# Side-chain replacements in a minibinder against a DUF86 domain-containing protein

The target was a bacterial DUF86 domain-containing protein.

Target sequence: MSESRIKIEKILQSIEDIEYILDTFNMKLTQAIEDKVVKPAIRMHLVKIAEQFAKLKEENAFKILENFSDQDLRGISAVRNYIAHDYDSVDDHIIEDTIRDDLPRIKHRAEELLKQQF

Starting binder: DDDDDDEDDARDAREFARQYSPDDPAAREFMREIFRYLTLLARRRPLTAYERAVRREARRFLAA

Predicted starting complex, target first:
Amino acid sequence: MSESRIKIEKILQSIEDIEYILDTFNMKLTQAIEDKVVKPAIRMHLVKIAEQFAKLKEENAFKILENFSDQDLRGISAVRNYIAHDYDSVDDHIIEDTIRDDLPRIKHRAEELLKQQF
Amino acid sequence: DDDDDDEDDARDAREFARQYSPDDPAAREFMREIFRYLTLLARRRPLTAYERAVRREARRFLAA
């Protein structure tokens, strides 16, 4: 039992939920981030992912956090701030880049952590 | 004492909603859209504890 483990599980689940949304609605990412129905769902999960990383930082869980690149952690933090301030934007390259590039790396690292360190 | 996932999820949902002001029209639209999405999703499969908690918080947010 570990509180850090729980946060990593929540991160992984939210990434998988984004994947589920894309598969279930049969949308390309560029469509999904602008779609009236799924856009808020994707943003909800990105905010949740960022919140779990913020909690890990507040806990000084550096041994856990070192498993993730600084670039990826900064990217997810930036996207959370973007969502909080620019919800109405129709051109969301930051969100697209995070999902396409950062989340697959984060997912892989989270899966390895759960397998090996917990 | 070891299965706090529902309360933990409820806390996460409250923290999510607290990031936004009920007086902000953009935040209200975001919460409305989330509520709509989760309601549609519930027709496809049972919502998870977190999804149920977020839908409750979005409803509460909009009623404010």

All structures and binding outcomes described here were computed, and none was measured in an assay.

## 1. Positions 12 and 20

Replacing D with Q at position 12 and Y with F at position 20 brought a large predicted loss of binding relative to the starting binder, which served as the template. There, D12 formed salt bridges with target K10 and K55, and binder Y20 rested against target A84. The variant could not be placed reliably on the target. Losing the charge was a plausible cause, but the paired replacements could not be judged separately.

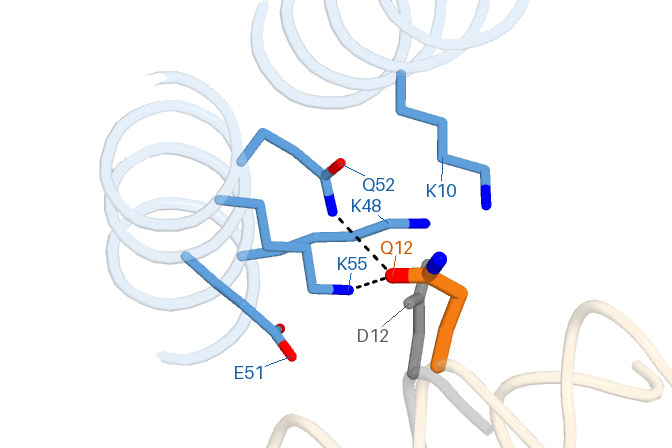
D to Q at binder position 12 near target K10 and K55, with the old side chain gray, the new one orange and target residues blue. Dashes in these pictures mark polar contacts in a single prediction; only those that persist from model to model count as bonds in the text.

## 2. Position 16

Against the template, the variant with F to V at position 16 ranked far lower for predicted binding. F16, on the binder's first helix, had lain against target V47, and the variant had no dependable placement. Valine kept the nonpolar character but probably lacked the reach to cover that surface.

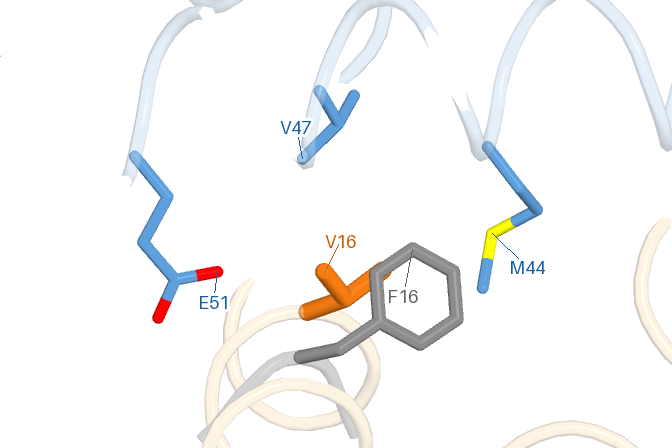
F to V at binder position 16, with target M44, V47 and E51.

## 3. Positions 16 and 44

Predicted binding worsened with F to L at position 16 and R to F at position 44. F16 had met target V47, while R44, on the second helix, had leaned on target F25. The modelled complex was too uncertain to show what either new side chain did, and the loss could have come from either.

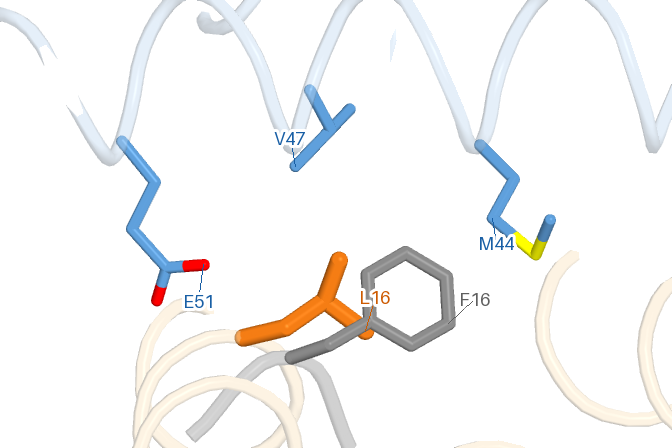
F to L at binder position 16, with target M44, V47 and E51.

## 4. Position 12

Taking on D to M at position 12 cost the binder heavily in predicted binding. Methionine offered no charge to target K10 and K55, and no reliable arrangement emerged. As a lone replacement, it suggested that the aspartate's salt bridges helped anchor the first helix.

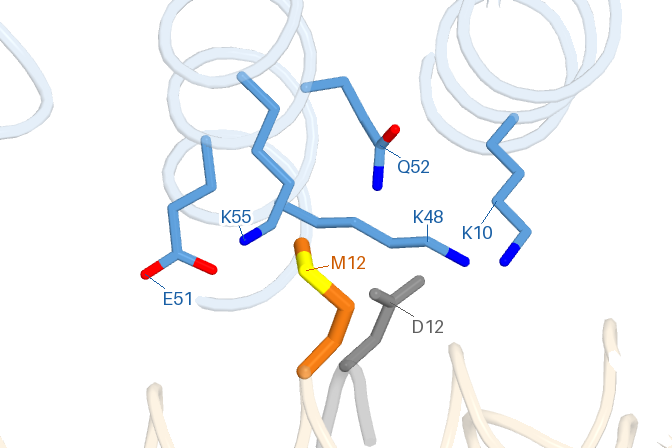
D to M at binder position 12, with target K10, K55 and neighboring residues.

## 5. Position 16

The variant with F to M at position 16 fell far below the template in predicted binding, and its position on the target was uncertain. Methionine is long and greasy, yet it did not substitute for the ring against target V47. The site seemed to need a flat, rigid shape as well as hydrophobicity.

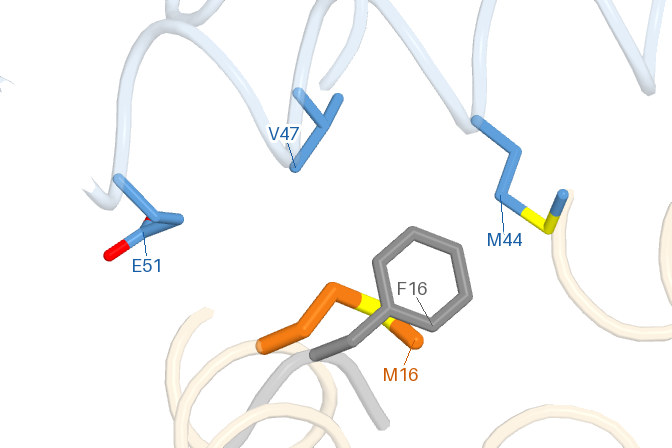
F to M at binder position 16, with target M44, V47 and E51.

## 6. Positions 30 and 51

Modelled binding dropped sharply with F to Y at position 30 and E to S at position 51. F30 had nestled among target P40, R43 and I83, while binder E51, on the third helix, had sat near the like-charged target D17. The variant gave no trustworthy complex. A hydroxyl in the F30 site may have outweighed any relief of repulsion, but neither replacement was tested alone.

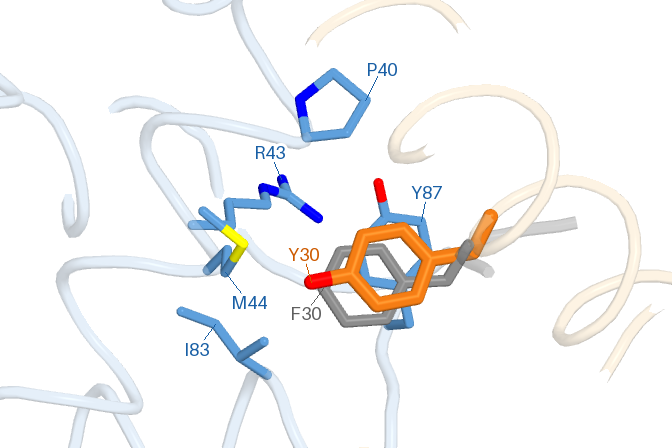
F to Y at binder position 30, with target P40, R43, M44, I83 and Y87.

## 7. Position 19

Giving the binder Q to N at position 19 improved predicted binding, and this variant became the template. Q19 had hydrogen-bonded to target E51 and R80, whereas N19 kept only the bond to E51. The contacts therefore did not explain the gain, though a shorter side chain may have fitted more easily or had less freedom to lose.

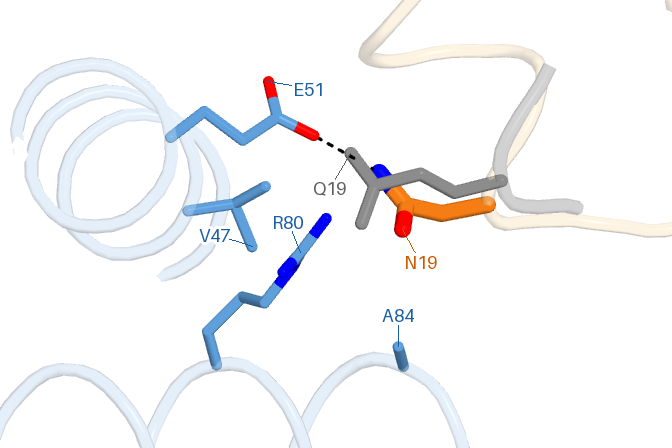
Q to N at binder position 19, with target V47, E51, R80 and A84.

## 8. Position 20

Compared with the new template, the variant with Y to V at position 20 ranked much lower for predicted binding. The binder's tyrosine had reached from a loop to target A84, and with valine the complex was poorly defined. A small branched side chain presumably could not fill the space the ring had occupied.

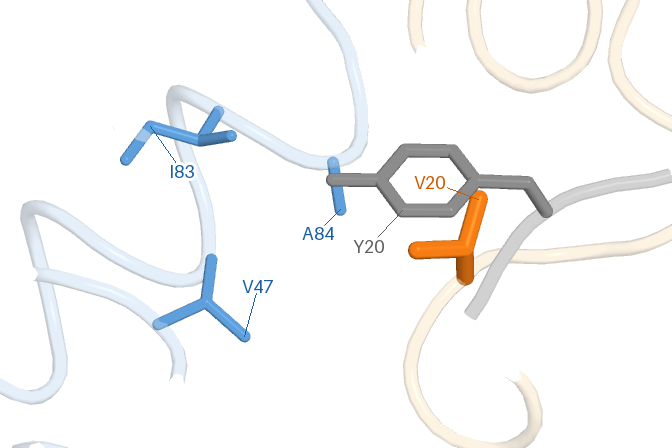
Y to V at binder position 20, with target V47, I83 and A84.

## 9. Position 44

Predicted binding deteriorated greatly with R to E at position 44. The arginine had lain along target T24 and F25, and the variant had no clear docking position. No salt bridge was at stake, so the cause may have been the shorter reach or a carboxylate poorly suited to that patch.

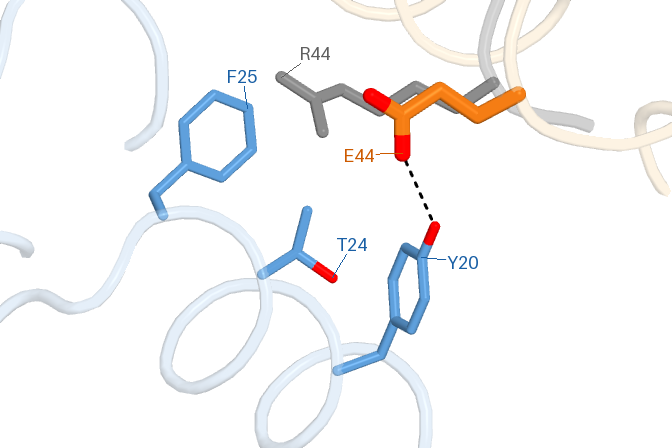
R to E at binder position 44, with target Y20, T24 and F25.

## 10. Position 45

Replacing R with W at position 45 led to a predicted loss of binding. This loop arginine had only grazed target Y20, while the tryptophan settled against target T24. Elsewhere, binder Y37 gained contact with target V37, but binder D8 lost its salt bridge to target K10. The bulky ring may have shifted the binder, trading a valuable charge pair for extra packing.

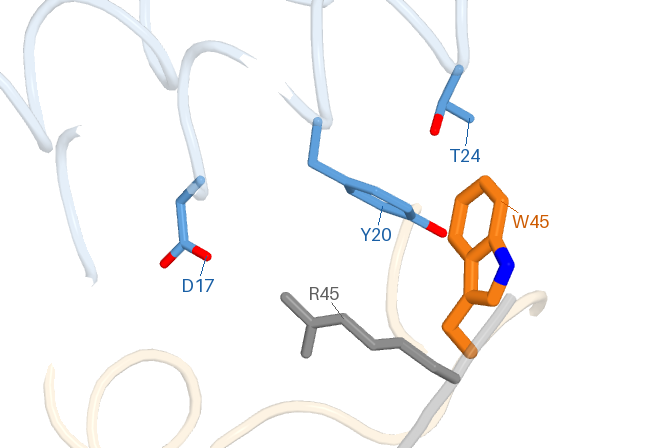
R to W at binder position 45, with target D17, Y20 and T24.

## 11. Position 12

The variant with D to A at position 12 ranked far beneath the template for predicted binding and could not be positioned with confidence. Alanine was unlikely to clash, so the simplest reading was that the missing salt bridges to target K10 and K55 mattered. That also fitted the glutamine and methionine results.

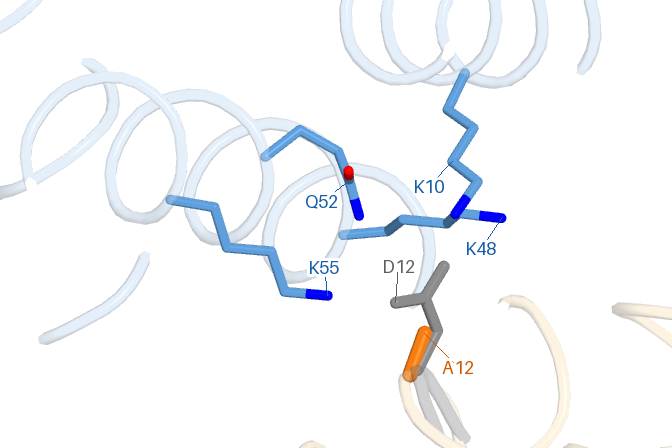
D to A at binder position 12, laid onto the earlier design's pose, with target K10, K48, Q52 and K55.

## 12. Position 24

Predicted binding held about level with D to S at position 24, and the template was retained. The loop aspartate had only brushed target Y87, and serine made no lasting contact, although binder R45 moved against target Y20. The position appeared to be peripheral.

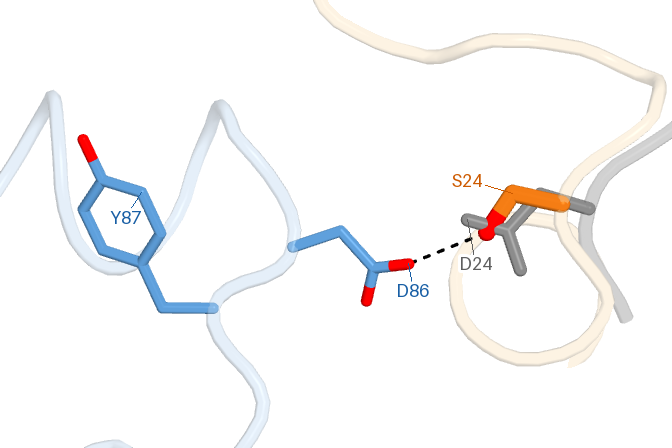
D to S at binder position 24, with target D86 and Y87.

## 13. Positions 20 and 26

Taking on Y to F at position 20 and A to G at position 26 improved predicted binding, and both were carried forward. Binder F20 kept the contact with target A84 and added I83, plausibly because a ring without a hydroxyl suited that nonpolar surface. A26 had rested on target Y87, whereas G26 only skimmed Y87 and D88. Neither replacement could be credited alone, but the tolerance of F20 here pointed to position 12 as the trouble in the first variant.

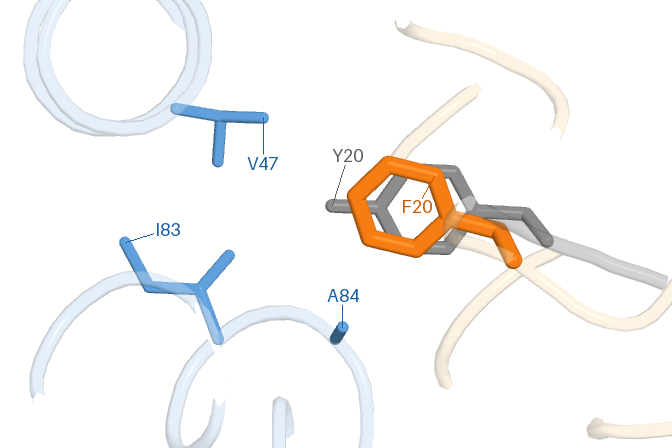
Y to F at binder position 20, with target V47, I83 and A84.

## 14. Position 16

Set against the updated template, the variant with F to Y at position 16 ranked far lower for predicted binding. F16 had by then been touching both target M44 and V47, and tyrosine left the placement unresolved. Since the ring was preserved, the hydroxyl was probably too bulky or too polar for the site.

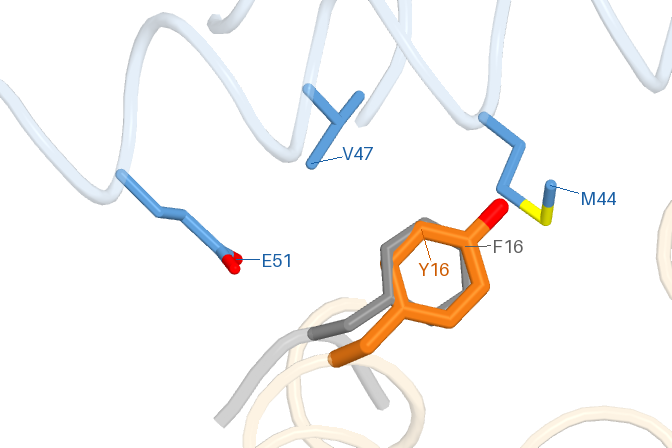
F to Y at binder position 16, with target M44, V47 and E51.

## 15. Position 19

Modelled binding stayed about the same with N to V at position 19, so asparagine remained. Valine gave up the hydrogen bond to target E51 and instead fitted against target E51, R80 and A84. Together with the earlier gain over glutamine, this suggested that compactness mattered more here than polarity.

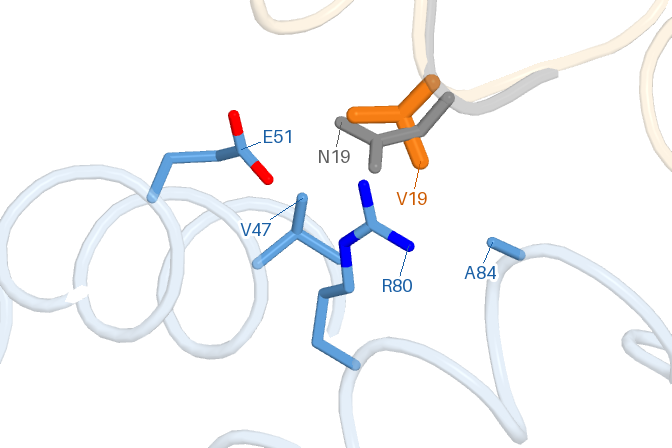
N to V at binder position 19, with target V47, E51, R80 and A84.

## 16. Positions 15 and 44

Introducing E to Q at position 15 and R to Y at position 44 weakened predicted binding. E15 had formed a salt bridge with target K55 while sitting near the like-charged target E51. Q15 hydrogen-bonded to both and lay against E51, and Y44 met target T24 and F25 more fully than the arginine had. These contacts looked favorable, so the lost salt bridge was a possible cause, but the replacement at 44 could equally have been responsible.

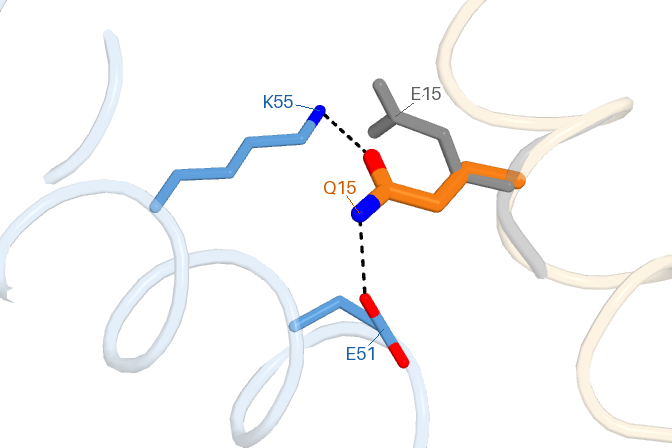
E to Q at binder position 15, with target E51 and K55.

## 17. Position 40

The variant with L to I at position 40 ranked above the template for predicted binding and was kept. Leucine, on the second helix, had only just reached target V37, whereas isoleucine sat firmly against it. Binder Y37 also gained contact with target F25, and R44 hydrogen-bonded to the backbone of target T24. Branching nearer the backbone may have seated this end of the helix more snugly.

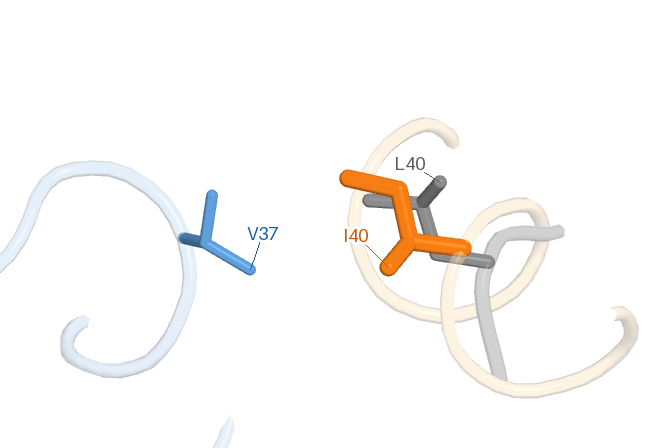
L to I at binder position 40, with target V37.

## The final design and what the target wants

The best design carried Q to N at position 19, Y to F at position 20, A to G at position 26 and L to I at position 40. Its predicted binding was far better than that of the starting binder, and its interface was modelled with confidence.

Final binder: DDDDDDEDDARDAREFARNFSPDDPGAREFMREIFRYLTILARRRPLTAYERAVRREARRFLAA

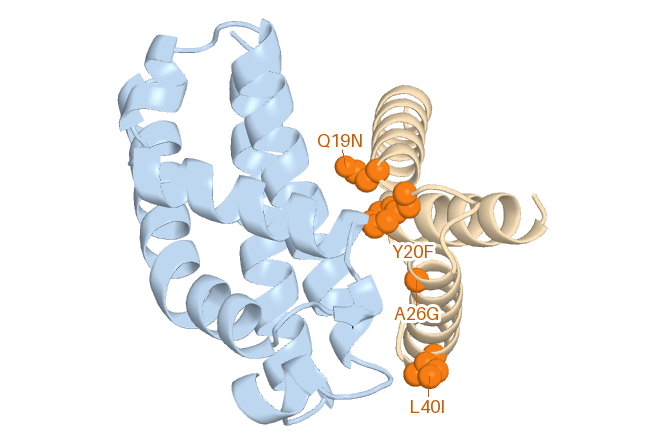
The whole final complex, with the target pale blue, the binder pale orange and side chains that differ from the start as orange spheres.

The predictions favored acidic side chains on the first helix facing target K10 and K55, above all D12, with support from D8 and E15. Beside these, they favored phenylalanine at 16 against target M44 and V47, a compact residue at 19, and an aromatic ring at 20 over target I83 and A84.

On the second helix, the favored arrangement had F30 among target P40, R43, I83 and Y87, E33 hydrogen-bonded to Y87, I34 on M44, and Y37 across I21, F25, V37 and A41, though none of these was varied alone. Isoleucine was preferred to leucine at 40, and arginine was the best residue tried at 44 and 45.

The predictions argued against neutralizing binder position 12, putting an aliphatic side chain or tyrosine at 16, shrinking 20 to valine, or placing glutamate at 44 or tryptophan at 45.